Nanobody design against a helical face of an integrase-like protein

This site posed the problem of covering hydrophobic side chains that lay among charged and polar ones. On a mostly helical face of an integrase-like protein from Bacteroidota, isoleucine, leucine and tryptophan sat beside glutamates, histidines and an arginine. The binder was a nanobody, numbered sequentially rather than by an antibody scheme.

Target sequence: MAYNRKNLLTKVVEIQEITLEHTRRGVNQEWIYFHLIFPQYRISKRTYYNYLGTAAKAELKRLNEQPKQGVLF

Starting nanobody: EVQLQASGGGFVQPGGSLRLSCAASGSLSDLFYVGWFRQAPGKEREFVSAIYTRYSSLSYYADSVKGRFTISRDNSKNTVYLQMNSLRAEDTATYYCAPAEPPFFGGEPKYWGQGTQVTVSS

Co-folded model of the target and the binder:
């Protein structure tokens, strides 16, 4: 559960960082999706926009700072 | 600032191959994209190919070289390569490498540096 969530959030953060790096330089999101995101990650445009609206960095940080489940045993 | 230097040019017959190198003075990951450009005598400099230096090795090609040229990078050597196959007379030019930016990859670097001459002739 936590492993799969961390893997997903890591991917979402990577997609967000790629997007931000390009939009800061004036590259529009549609170009980014078709030329960078879809070829690499094979996600739909709806999924991509959902990822952009997710607080993935904050959630990943909280998961990384939690005591590991099962490790306490 | 990271500086880029192209090398590896030469004379080759049509259908031949050459591999160009673009050595960076620092980390490739400090750049955005690295592009190859070329300029034939009497013509404007034109885009050839570009590679994204971070996260993934996404690459772009001008239509005139697609399928014949392959751009790649080795970040451990801070070097970008251009493998040129099936060379044609129209590929004759001075080749330069420089920082590039999408979507048009038109570079306006203040200093292009020295290029490397590629001559394709029978």
């Amino acid at each position: 559960m936590a492993y799969n969530r961390k893997n997903l959030l890591t991917k979402v953060v990577e997609i967000q960082e790629i997007t931000l790096e390009h939009t800061r330089r004036g590259v529009n999101q549609e170009w980014i999706y078709f030329h960078l995101i879809f070829p690499q990650y094979r996600i739909s445009k709806r999924t991509y926009y959902n990822y952009l609206g997710t607080a993935a960095k904050a959630e990943l940080k909280r998961l990384n700072e939690q005591p590991k489940q099962g490790v306490l045993f | 600032e990271v500086q880029l230097q192209a090398s590896g040019g030469g004379f080759v017959q049509p259908g031949g191959s050459l591999r160009l190198s673009c050595a960076a003075s620092g980390s490739l990951s400090d750049l955005f994209y690295v592009g190859w450009f070329r300029q034939a005598p009497g013509k404007e400099r034109e885009f050839v190919s570009a590679i994204y230096t971070r996260y993934s090795s996404l690459s772009y090609y001008a239509d005139s070289v697609k399928g014949r040229f392959t751009i790649s990078r080795d970040n451990s050597k801070n070097t970008v390569y251009l493998q040129m196959n099936s060379l044609r007379a129209e590929d004759t030019a001075t080749y330069y490498c420089a920082p590039a930016e999408p979507p048009f990859f038109g570079g306006e670097p203040k200093y292009w540096g020295q290029g490397t001459q590629v001559t394709v002739s029978s």

Nothing was measured in a laboratory: all structures were computed, and each effect was judged from the predicted interface. The starting design served as the first baseline, and each mutant was made from and compared with the best design so far.

Y33R+Y52K+Y55D was predicted to be strongly unfavorable. The binder's Tyr33 (CDR1) and Tyr52 (CDR2) had hydrogen-bonded to the target's His22 and Glu21, respectively, while Tyr55 (CDR2) lay against Glu14, Glu17 and Ile18. Charges replaced all three rings, with Asp55 probably facing like charges, and no reliable pose emerged.

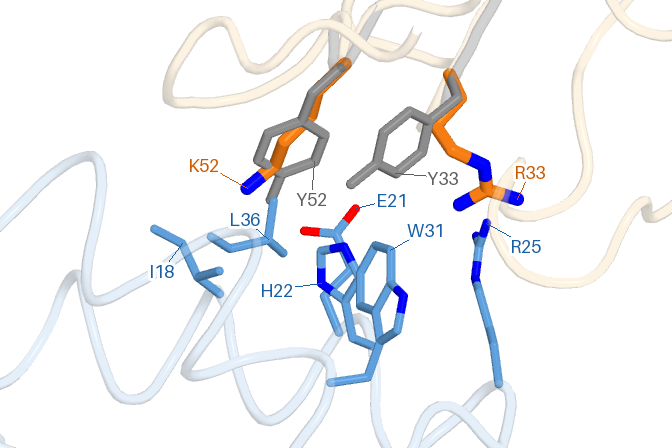
Y52K and Y33R laid onto the earlier pose near Glu21 and His22, with old side chains gray, new ones orange and target residues blue. Dashes in these pictures mark polar contacts in a single prediction; the discussion ignores those that don't recur across predictions.

Y33F+R54N+P102R was expected to come out far behind the baseline. It removed the Tyr33 hydroxyl, the salt bridge from Arg54 (CDR2) to the target's Glu21, and the Pro102 ring (CDR3) resting on the target's Trp31. The mutant could not be placed confidently, and the three effects were inseparable.

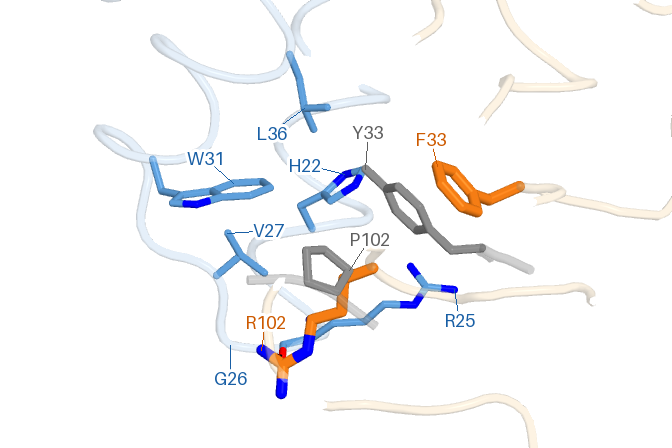
P102R and Y33F near the target's His22, Arg25 and Trp31.

With F32V+R54N+P103L, the modelled complex was much weaker. Phe32 (CDR1) had spanned the target's Glu21, His22 and Arg25, a reach that valine probably lacked. The Arg54 salt bridge and the proline at 103 against Trp31 went too, and the pose became uncertain.

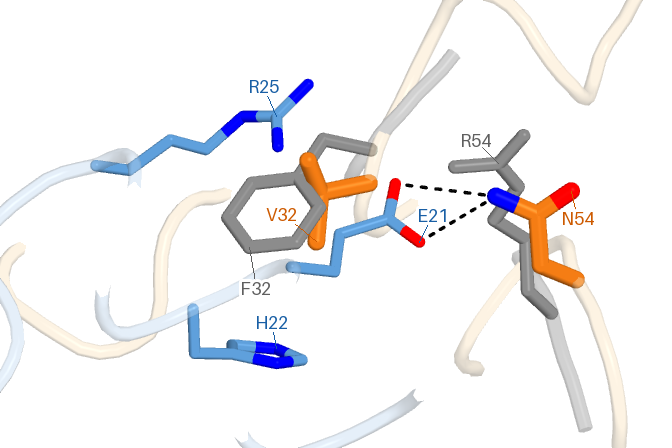
F32V and R54N beside the target's Glu21, His22 and Arg25.

Y55F+S56V+E108S reinforced the predicted interaction and became the baseline. Phe55 kept the tyrosine's contacts without its hydroxyl. In CDR2, Ser56 had only grazed the target's Gln40, whereas Val56 packed against Glu14 and Ile18, although the binder's Leu58 left Leu36. Position 108 (CDR3) made no steady contact either way. Added nonpolar cover around Ile18 was a plausible cause, though no mutation was isolated.

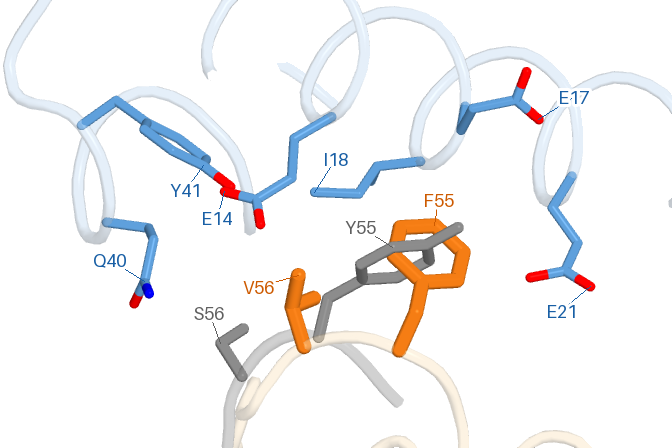
Y55F and S56V near the target's Glu14, Glu17 and Ile18.

L58V+F104Y was computed to be favorable and was carried forward. In CDR2, Leu58 had touched the target's Ile18 and Gln40, while Val58 touched Leu36 and Gln40. The binder's Tyr52 gained Ile18 and Leu36, and its framework Tyr60 hydrogen-bonded to the backbone of His35. The smaller side chain may have let its neighbors settle closer. Position 104 (CDR3) had no steady contact before or after.

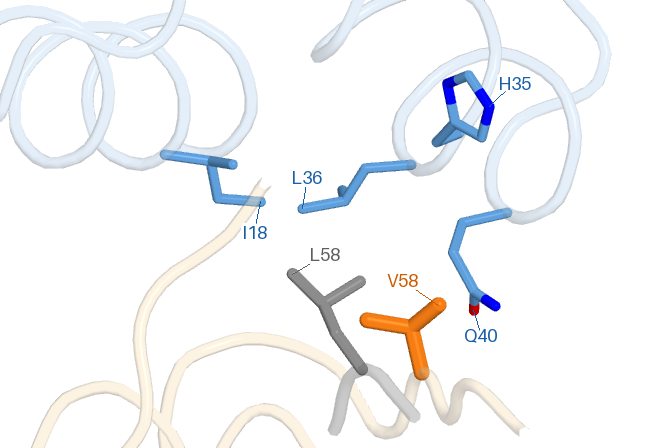
L58V among the target's Ile18, His35, Leu36 and Gln40.

V56S+V58L was predicted to fall far behind the baseline. Ser56 traded valine's packing for hydrogen bonds to the target's Glu14 and Tyr41, and Leu58 reached Ile18 again. Tyr52 lost Ile18 and Leu36, and Tyr60 lost its backbone bond. The new polar contacts apparently did not compensate.

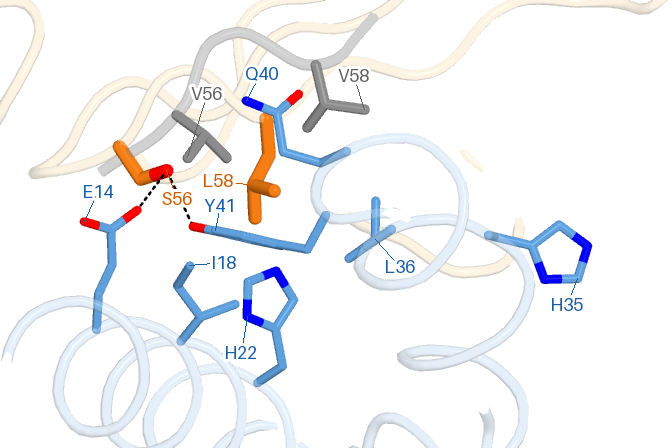
V56S and V58L near the target's Glu14, Ile18, Gln40 and Tyr41.

When Y33K+S57L was introduced, the predicted complex was far weaker, with no dependable pose. Ser57 (CDR2) had only brushed the target's Gln40, so the likelier cause was exchanging Tyr33, which both packed against and bonded to His22, for a flexible cation.

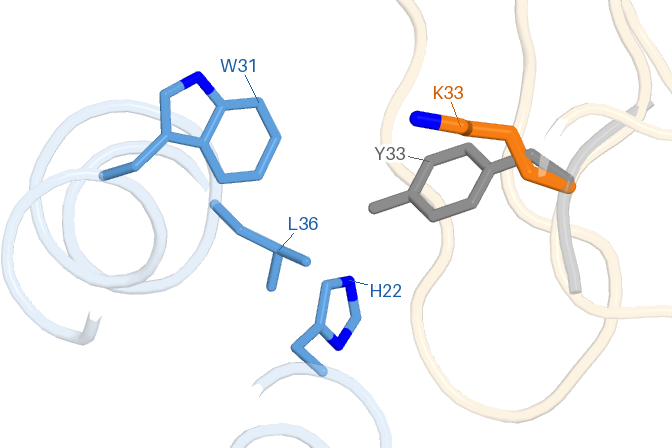
Y33K laid onto the earlier pose near the target's His22, Trp31 and Leu36.

V58L+P103S severely undermined the modelled interaction. Ser103 gave up proline's contact with the target's Trp31, and Leu58 touched Ile18 in place of Leu36. Tyr52 and Tyr60 suffered the same losses as in the previous Leu58 mutant, despite new contacts elsewhere with Gln40 and Val27.

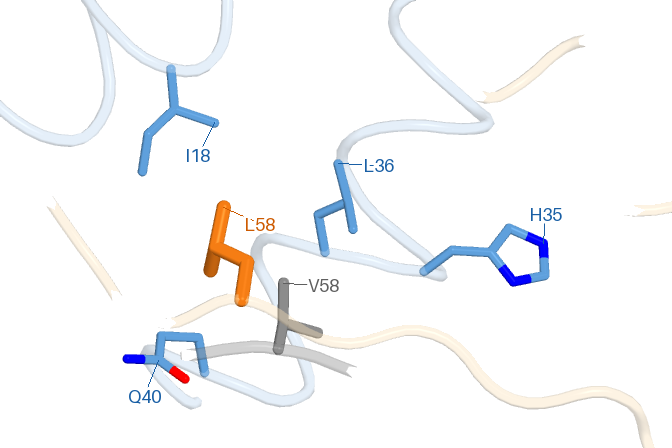
V58L beside the target's Ile18, Leu36 and Gln40.

For F32K+S57N+F105Y, the prediction was strongly unfavorable, and no pose was trustworthy. Lys32 replaced a ring with a positive charge where it could have been repelled by the target's Arg25. Phe105 (CDR3), which had packed against Trp31, gained a hydroxyl whose effect, like that of Asn57, remained unknown.

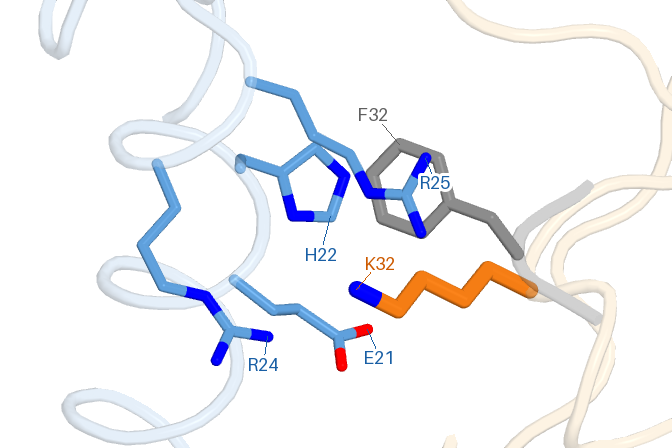
F32K laid onto the earlier pose beside the target's Glu21, His22 and Arg25.

Y52S+F55H was expected to finish far behind the baseline. Tyr52 had reached the target's Ile18, Glu21, His22 and Leu36, but serine held none of them. His55 only skimmed Glu17 and Glu21, leaving the patch that phenylalanine had covered. Both positions seemed to need larger or less polar side chains.

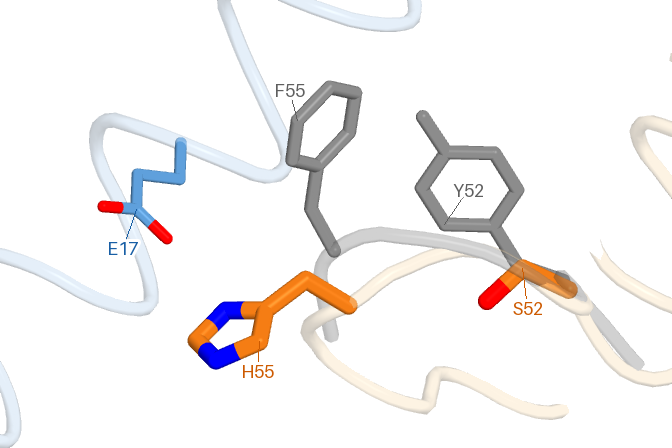
F55H and Y52S near the target's Glu17, with the old binder laid onto the new pose.

With R54M+S57T, the modelled complex was essentially no different, and the baseline stayed. Met54 lost the salt bridge and scarcely met the target's Glu21, while Thr57 brushed Gln40 as serine had. The bridge therefore looked dispensable, perhaps because water competed for both charges.

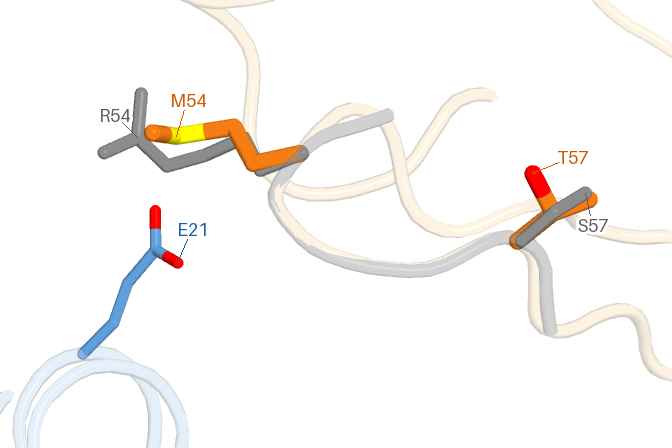
R54M and S57T, with the target's Glu21.

Y52K+F55N greatly undermined the predicted interaction, leaving no credible pose. Lysine might have paired with the target's Glu21, but both rings that had covered Ile18 were gone. Complementary charge seemed a poor substitute for that packing.

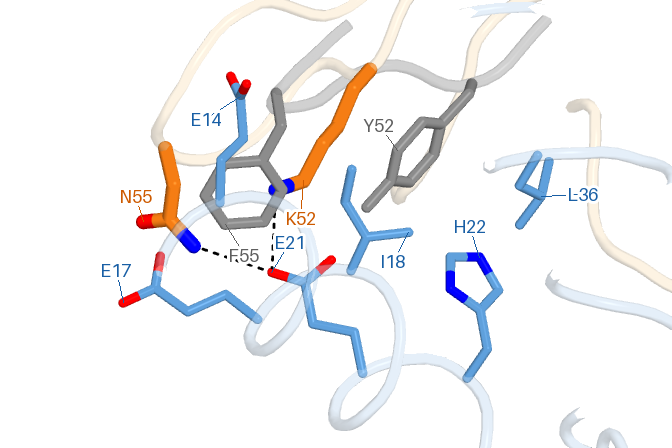
Y52K and F55N near the target's Glu17, Ile18, Glu21 and His22.

F55I+F105M was computed to be unfavorable. Ile55 still met the target's Glu14, Glu17 and Ile18, and Met105 still met Trp31, but Tyr52 lost Ile18. The contacts explained little, though flat rings may have fitted better than aliphatic chains.

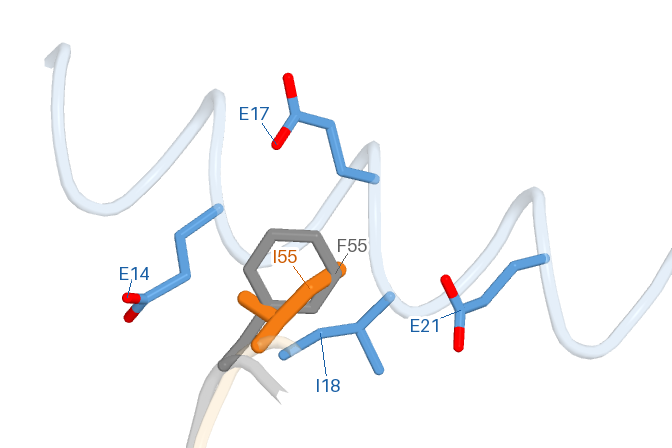
F55I against the target's Glu14, Glu17 and Ile18.

F32L+F55L was predicted to trail the baseline by a wide margin. Both positions stayed hydrophobic, yet no convincing pose remained. Ring shape probably mattered over the target's His22 and Arg25, over Ile18, or in both places.

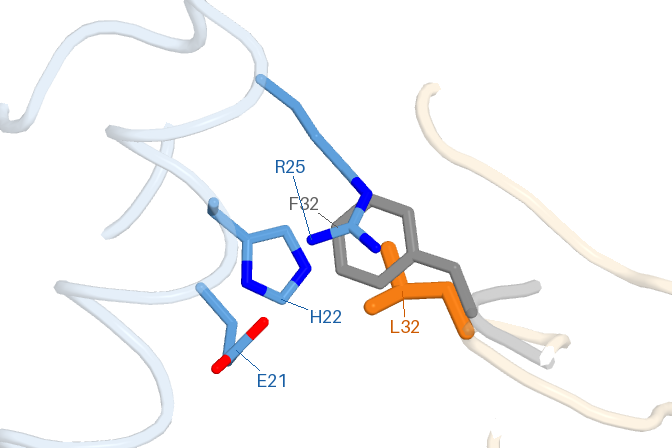
F32L beside the target's Glu21, His22 and Arg25.

When F32N+V58Q was introduced, the computed complex was much weaker and its pose unresolved. Asn32 removed the ring over the target's His22 and Arg25, and Gln58 put a longer, polar chain where valine had met Leu36 and Gln40. Either could have been responsible.

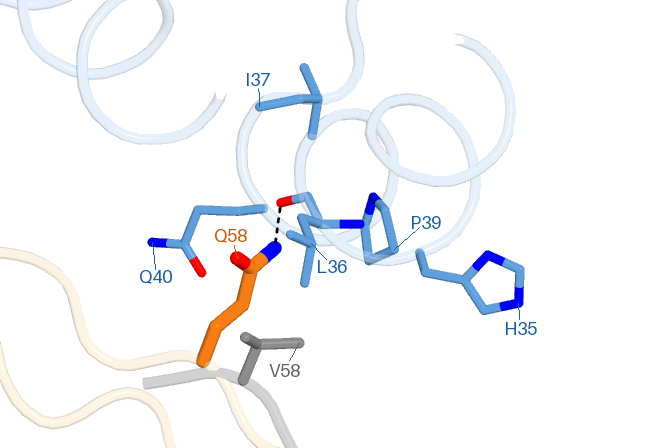
V58Q near the target's His35, Leu36 and Gln40.

S57P+V58A reinforced the modelled interaction and became the baseline. Pro57 only brushed the target's Gln40, like serine, and Ala58 kept Gln40 while releasing Leu36. Packing of Arg54 on Glu21 and of Val56 on Ile18 also lapsed, so the contacts did not explain the gain. Proline may have stiffened CDR2, or alanine relieved crowding.

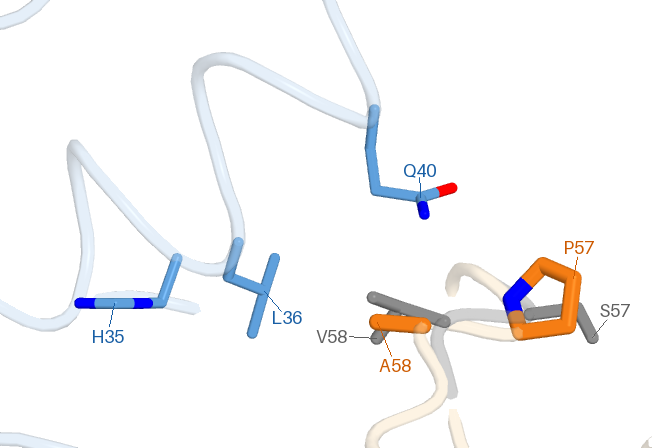
V58A and S57P near the target's His35, Leu36 and Gln40.

The prediction for V56S+E101G was unfavorable. Val56 had packed against the target's Gln40 and Tyr41, whereas serine barely reached Gln40. Gly101 (CDR3) gave up the salt bridge to Arg25. Arg54 found a bridge to Glu17, but Tyr52 and Ala58 lost packing, suggesting a looser fit.

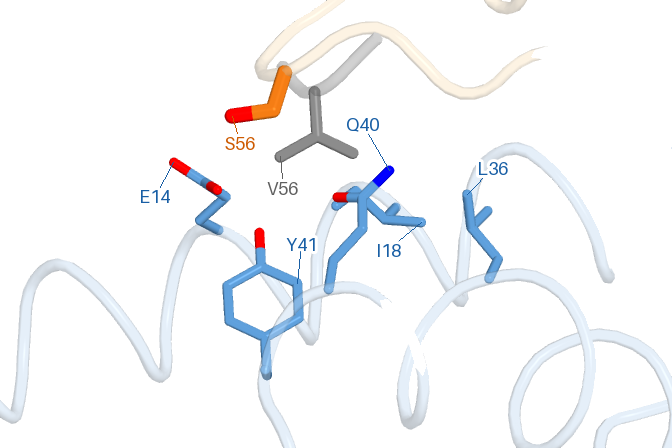
V56S near the target's Gln40 and Tyr41.

A58L+P103S was expected to land far behind the baseline. Leu58 added the target's Ile18 and Leu36, but Tyr52 lost Leu36, Val56 lost Tyr41, and Tyr60 again lost its bond to His35. Ser103 left Trp31. Leucine appeared to gain contacts at its neighbors' expense.

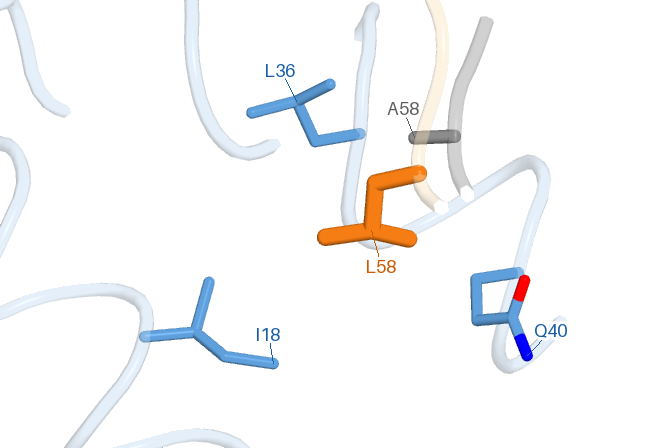
A58L among the target's Ile18, Leu36 and Gln40.

With F32V+F55S+P57D, the predicted complex was far weaker and had no settled pose. The rings covering the target's His22 and Ile18 both gave way to small side chains, probably the main loss, while a charge replaced the proline near Gln40.

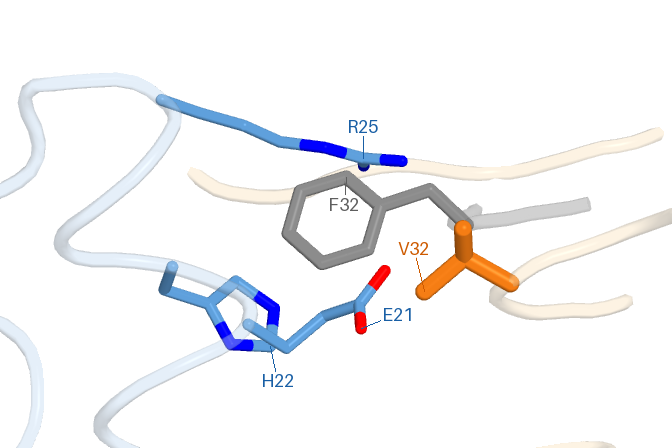
F32V beside the target's Glu21, His22 and Arg25.

The best design was the S57P+V58A mutant, carrying Y55F+S56V+S57P+L58A+F104Y+E108S relative to the start. It was predicted to be far better than the starting nanobody, with a confidently modelled interface.

Final nanobody: EVQLQASGGGFVQPGGSLRLSCAASGSLSDLFYVGWFRQAPGKEREFVSAIYTRFVPASYYADSVKGRFTISRDNSKNTVYLQMNSLRAEDTATYYCAPAEPPYFGGSPKYWGQGTQVTVSS

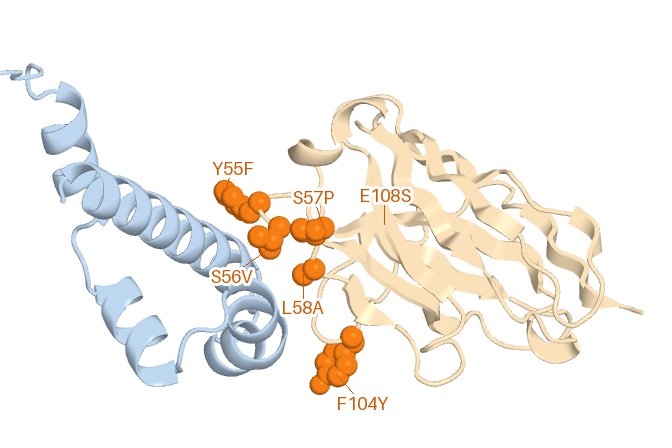
The final complex, with the target pale blue, the binder pale orange and side chains that differ from the start as orange spheres.

Overall, the predictions favored aromatic rings along the target's Glu14 to Arg25 stretch: binder Phe32 over His22 and Arg25, Tyr33 bonded to His22, Tyr52 bonded to Glu21 while covering Ile18 and Leu36, and Phe55 over Glu14, Glu17 and Ile18. Charged, small polar and aliphatic replacements fared worse, although always alongside other mutations. The best design also kept Pro102, Pro103 and Phe105 on the target's Trp31, and Glu101 paired with Arg25. The Arg54 salt bridge appeared optional, and positions 104 and 108 made no steady contact.

Near the target's Leu36, Gln40 and Tyr41, the predictions favored a compact, nonpolar CDR2, with valine at 56, proline at 57 and alanine at 58, leaving room for Tyr60 to bond to the His35 backbone. They argued against leucine at 58, serine at 56 or 103, and giving up ring packing for a charge that merely looked complementary.